# Swapping side chains on a minibinder for a Big-1 domain protein

The target is a Big-1 domain-containing protein from a Planctomycetales bacterium.

Target sequence: MSRFLSTSLIVAISLLVGCSSTPDGQRPVAKTEVTVNYKGKPVEGATITFVASDDKHPAFGITDANGKAWITTYTPGDGAIVTAHMVSITKMQLDPKGNREVKDQEDPEYDPTAPPNMAPPKNMLPNKYQLVTTSGLKAEIKQIDKNEVTFDLDD

Starting minibinder: SDDESRREMYEQLKLMLRYLKRMIRREVAKNEAAEASGSDSEETRARRERVKRLQRLLRRYKRIFRRAKKDDIEKIKQLRALFFQIYQLLQQP

Here is the predicted structure of the unmutated complex.
Amino acid sequence: MSRFLSTSLIVAISLLVGCSSTPDGQRPVAKTEVTVNYKGKPVEGATITFVASDDKHPAFGITDANGKAWITTYTPGDGAIVTAHMVSITKMQLDPKGNREVKDQEDPEYDPTAPPNMAPPKNMLPNKYQLVTTSGLKAEIKQIDKNEVTFDLDD
Amino acid sequence: SDDESRREMYEQLKLMLRYLKRMIRREVAKNEAAEASGSDSEETRARRERVKRLQRLLRRYKRIFRRAKKDDIEKIKQLRALFFQIYQLLQQP
Repeated sequence: MSRFLSTSLIVAISLLVGCSSTPDGQRPVAKTEVTVNYKGKPVEGATITFVASDDKHPAFGITDANGKAWITTYTPGDGAIVTAHMVSITKMQLDPKGNREVKDQEDPEYDPTAPPNMAPPKNMLPNKYQLVTTSGLKAEIKQIDKNEVTFDLDD
Repeated sequence: SDDESRREMYEQLKLMLRYLKRMIRREVAKNEAAEASGSDSEETRARRERVKRLQRLLRRYKRIFRRAKKDDIEKIKQLRALFFQIYQLLQQP
């Protein structure tokens, strides 16, 4: 009785990656979800900016009610370029009293030297997070199905 | 609530448009004053190009804003991100 095994079936599970081509002039991106907390609470309406080391095309996201944001570089929700980024996070709000509508009249705010009606936005987060150079916030984006990045902000 | 948050975000887009229009008008006036001095320096050229970029970005903001409905969360997100991009450019010399 000679019984030799004639079937060595190696099932190669091929991971089909990159079925779509990269559009012209675009760098590879990976899906990225950011969570932002401030003093332990989710931050809604925060603007997140990702800047790569060569920074020619920044990526952006805006947090929802749960403090979560999908990052966009080229196409909505496509993520961030697969590289290391510096990050800034701000929550800018404008005061309606300092930015009044000029109704039905000529614009009296034409004079660049006199505008009580040009109040700058207020940042509701610590100012250190406003610039990628001062924030100390970083994200390394890898070529994986989903990058999950959390920023816990404090004073 | 999500509905209240979206309304607040949308109202901020109106204020943002007013602010950007005024700030960019101010930058245009600064550039015109520099041009009137008759200097054709690298600094004057760089300022001119920066003003052109600001004006292009403002036109994009206006175009998207005209199409944004109060409940269009994706356009609201795009406009807030674009506002910050323009605001950062305004902070540069």

Every structure and binding outcome here is a computed prediction, with no experimental measurement behind it.

## Around the target's Leu94 loop

The first candidate combines Gln12Asp, Lys77Gly and Phe83Gln, which together seem to diminish predicted affinity sharply. In the parent sequence (the best design so far), Gln12 lies against the target's Gln93 and hydrogen-bonds to the backbone of its Leu94. Binder Lys77 rests on target Ile62, and binder Phe83 on Leu94. The candidate has no reliable modelled placement, and no single swap can take the blame.

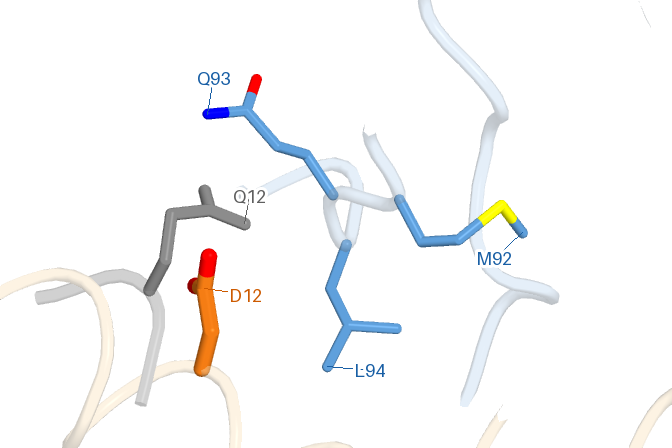
Gln12Asp beside target Met92, Gln93 and Leu94, with the old side chain in gray, the new one in orange and target residues in blue. Dashes in these pictures mark polar contacts in a single prediction; the description keeps to bonds found in a majority of the models.

As long as Arg25Ile is the only swap, the binder is expected to track the parent sequence closely. Arg25, on the binder's first helix, only grazes target Tyr110, and isoleucine finds no lasting partner. Binder Tyr87 also loses touch with target Met92, at little apparent cost. The parent sequence stays.

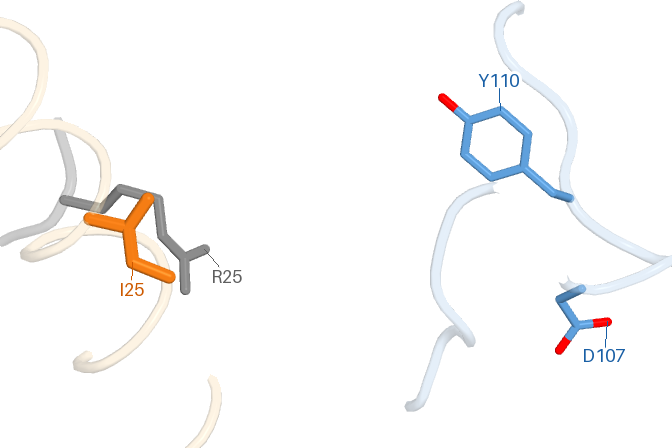
Arg25Ile near target Asp107 and Tyr110.

With Arg18Phe, Arg22Ala and Arg25Gly, the binder appears to bind less tightly in the prediction. Arg18 had formed a salt bridge with target Glu101, and Arg18 and Arg22 had hydrogen-bonded to the backbone of target Asn99 and Arg100, respectively. The new side chains can do neither. The binder docks differently, with Phe18 against the target's Met92 and Leu94, and Ala22 against its Met92 and Pro121. Losing polar anchors may explain the move, though no swap is isolated.

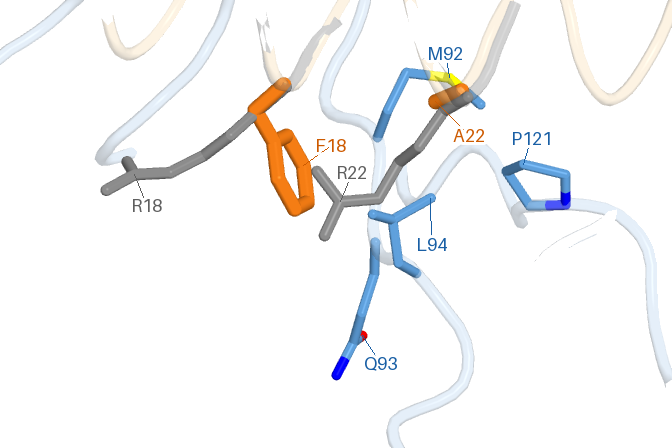
Arg22Ala and Arg18Phe near target Met92, Gln93, Leu94 and Pro121, with the old binder laid onto the new pose.

For Gln12Glu alone, the predicted outcome for target engagement is a large loss, with no dependable docking. Glutamate is nearly the same shape as glutamine, but trades a neutral amide for a negative charge. It can no longer donate a hydrogen bond, which may be what the target's Leu94 backbone needs.

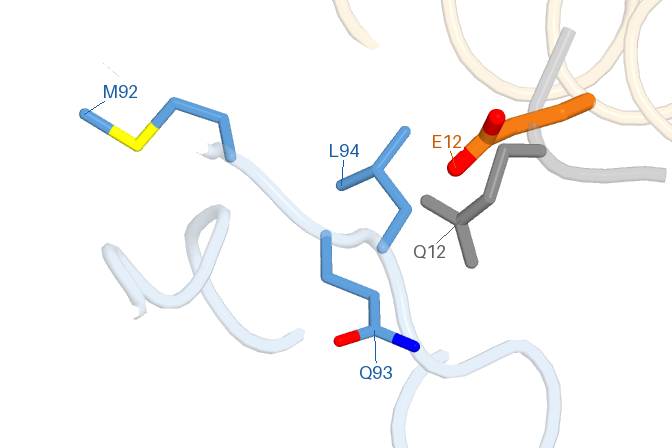
Gln12Glu beside target Met92, Gln93 and Leu94.

## The first helix, from Met23 to Gln12

Met23Lys seems to diminish computed affinity severely. The binder's Met23 nestles against target Met118, a pairing of flexible, nonpolar side chains. With lysine, the complex no longer settles into a credible arrangement, plausibly because a charge is costly to bring against this greasy spot.

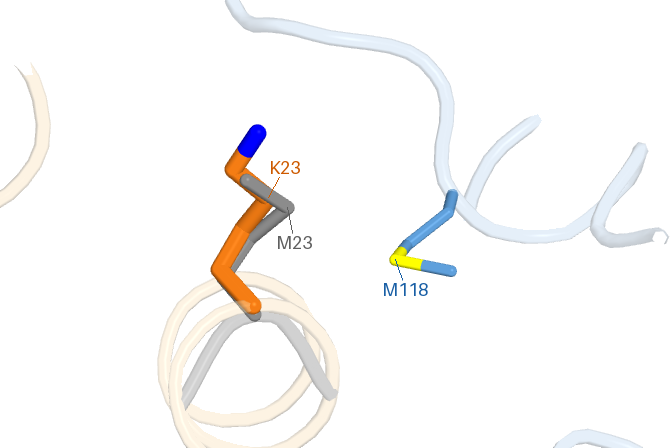
Met23Lys by target Met118, with the variant laid onto the earlier design's pose.

As long as Gln12Val is included, the binder is predicted to underperform the parent sequence by a wide margin, and its placement becomes uncertain. Valine is uncharged, so charge alone is unlikely to explain the sensitivity here. Like glutamate, it has no side-chain hydrogen-bond donor for the target's Leu94 backbone, and it is also short and less suited to a helix.

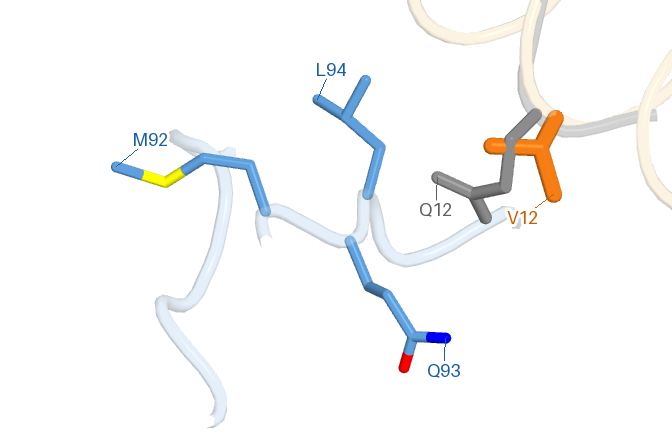
Gln12Val by target Met92, Gln93 and Leu94, with the variant laid onto the earlier design's pose.

## The target's strands and neighbouring loops

With Phe84Gln, the modelled binder appears to bind more tightly. Phe84, on the binder's third helix, had covered target Thr47, Thr90 and Met92. Glutamine stays against Thr90 and hydrogen-bonds to it, while the binder's Phe83 picks up Met92. A threonine-bearing strand surface offers hydroxyl groups, so an amide probably suits it better than a nonpolar ring. This candidate becomes the parent sequence.

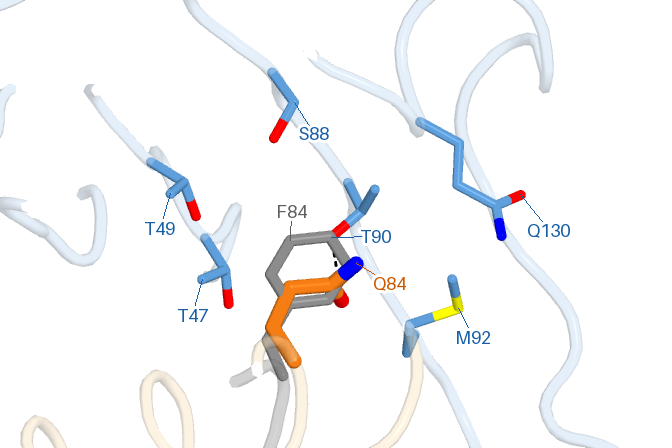
Phe84Gln among target Thr47, Thr49, Ser88, Thr90, Met92 and Gln130.

The computed outcome of Met16Tyr is a large loss of engagement. Binder Met16 leans on target Leu94, and the tyrosine version has no trustworthy bound structure. Methionine can bend around a leucine, whereas a broad, rigid ring may not fit.

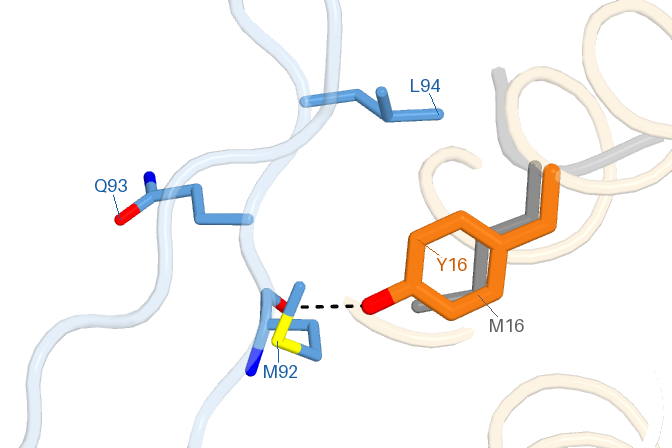
Met16Tyr beside target Met92, Gln93 and Leu94.

Arg25His seems to leave predicted affinity intact. Neither arginine nor histidine keeps up a contact with the target from this position, which fits the earlier tolerance of isoleucine. The swap is not kept.

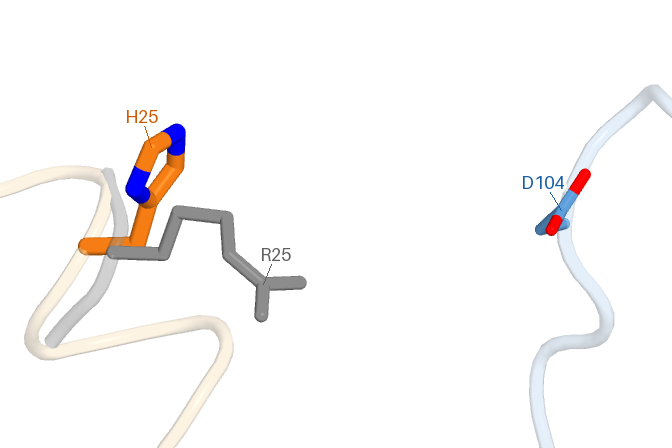
Arg25His near target Asp104.

As long as Gln12Glu, Leu15Phe and Lys77Glu are included, the binder is expected to underperform the parent sequence. The original residues met the target's Gln93, Leu94, Pro96 and Ile62, but this candidate sits differently. Its Glu12 hydrogen-bonds to target Ser88, its Phe15 meets target Lys56 and Pro58, and its Glu77 merely skims the surface. These contacts belong to another arrangement, so they do not show that the original site accepts glutamate.

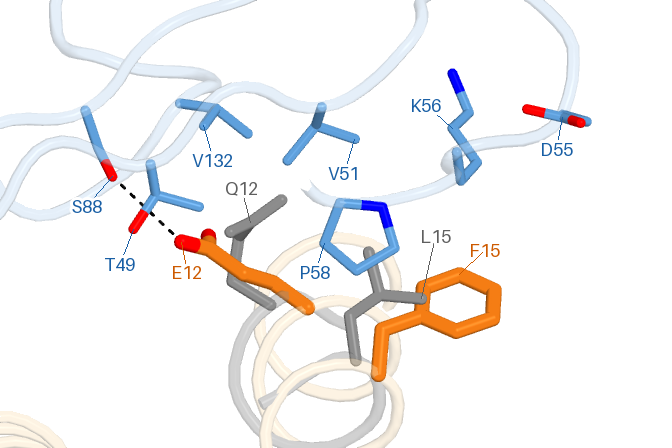
Leu15Phe and Gln12Glu with target Thr49, Lys56, Pro58 and Ser88 among those drawn, and the old binder laid onto the new pose.

## Along the target's proline-rich loop

With Arg22Pro, the binder appears to bind far less tightly in the model. In the current parent sequence, Arg22 hydrogen-bonds to the backbone of target Arg100 and Asn117 and lies along target Met118. Proline holds no stable contact, and the binder shifts position. Lacking a backbone NH, it probably disturbs the first helix as well as removing those bonds.

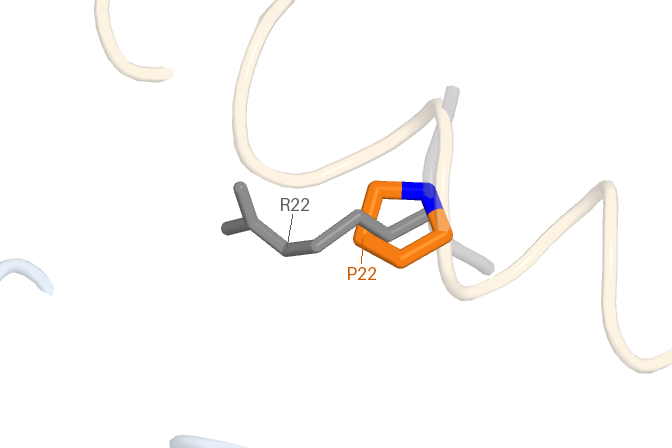
Arg22Pro, with the old binder laid onto the new pose and no target residue close enough to draw.

For Arg22Gln, the predicted outcome is essentially no change. Glutamine gives up the bond to target Arg100, but keeps the one to the Asn117 backbone and still rests against Met118. A long, helix-friendly hydrogen-bond donor seems sufficient here, even without a positive charge. The parent sequence keeps arginine.

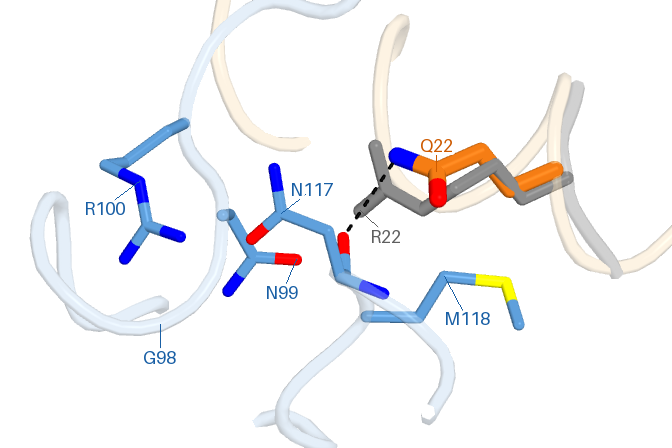
Arg22Gln among target Gly98, Asn99, Arg100, Asn117 and Met118.

Together, Arg26Tyr, Lys30Gln and Glu43Ala seem to enhance predicted affinity. Where binder Arg26 touched target Met118, tyrosine spreads across the target's Thr113, Ala114, Pro115 and Pro116. Binder Gln30 just brushes target Thr113, and position 43, on the second helix, stays clear of the target.

The binder's Arg22 also rearranges. It trades its earlier backbone bonds for one to target Ala114 and forms a salt bridge with target Glu101, which binder Arg18 moves away from. Aromatic rings stack well against prolines, making Tyr26 a plausible contributor, but no candidate tests it alone. All three swaps join the parent sequence.

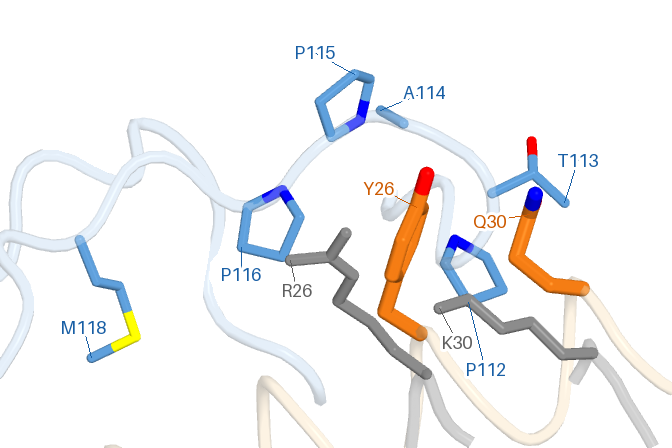
Arg26Tyr and Lys30Gln along target Pro112, Thr113, Ala114, Pro115, Pro116 and Met118.

As long as Ser5Arg, Arg22Glu and Ala33Arg are included, the binder is predicted to fall short of this new parent sequence. Binder Arg5 replaces a hydrogen bond to target Glu44 with a salt bridge, and binder Arg33 only grazes target Thr113. Glu22 stays against the target's Pro116 and Met118, but loses arginine's links to its Glu101, Tyr110 and Ala114. Binder Met23 and Ala29 shed contacts too. An acid replacing the partner of Glu101 is a reasonable suspect, though the swaps are not separated.

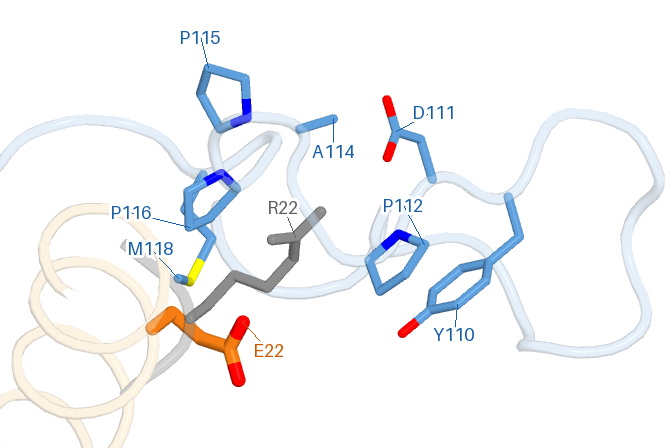
Arg22Glu near target Tyr110, Ala114, Pro116 and Met118, among other loop residues.

With Ser5Arg, Ala29Arg and Lys77Arg, the modelled binder appears to bind much less tightly. Binder Arg5 again pairs with target Glu44, and Arg77 keeps lysine's contact with target Ile62. Binder Ala29 had fitted against the target's Pro112 and Thr113, whereas arginine keeps Pro112 and hydrogen-bonds to its Tyr110. Meanwhile, binder Arg22, Met23 and Arg25 lose their holds on target Ala114, Met118 and Pro112, respectively. Extra bulk at position 29 may displace the loop, but the contacts do not clearly explain so large a drop.

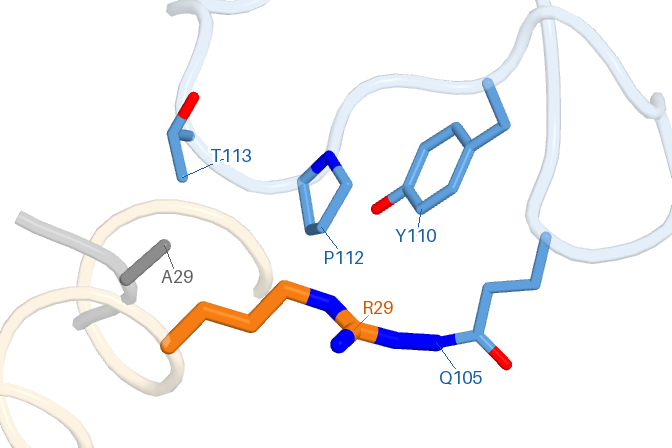
Ala29Arg near target Gln105, Tyr110, Pro112 and Thr113.

## What this target wants

The best design carries Arg26Tyr, Lys30Gln, Glu43Ala and Phe84Gln. It is predicted to bind far better than the starting minibinder, with a confidently modelled interface.

Final sequence: SDDESRREMYEQLKLMLRYLKRMIRYEVAQNEAAEASGSDSEATRARRERVKRLQRLLRRYKRIFRRAKKDDIEKIKQLRALFQQIYQLLQQP

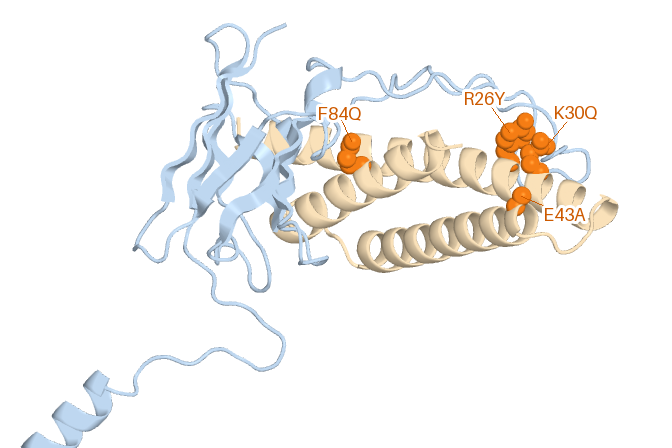
The whole final complex, with the target in pale blue, the binder in pale orange and side chains that differ from the start as orange spheres.

The predictions favor a first helix that follows the target's loops. Around target Leu94, they favor Gln12 as a hydrogen-bonding partner and flexible Met16, flanked by Leu15 and Tyr19. Nonpolar Met23 suits target Met118, and position 22 suits a long donor such as arginine, with glutamine tolerated before the Tyr26 set arrived. Aromatic Tyr26 and small Ala29 fit the proline-rich stretch, although neither is tested alone. Position 25 appears permissive, at least before that loop is engaged.

On the binder's third helix, the predictions favor polar Gln84 facing target Thr90. Beside it, Phe83 and Tyr87 cover the target's Met92 and Pro121, while Lys77 and Arg80 rest on its Ile62.

The clearest swaps to avoid in the binder are glutamate or valine at 12, tyrosine at 16, proline at 22 and lysine at 23. The predictions also give no support to adding a salt bridge or hydrogen bond when existing loop contacts are lost along the way.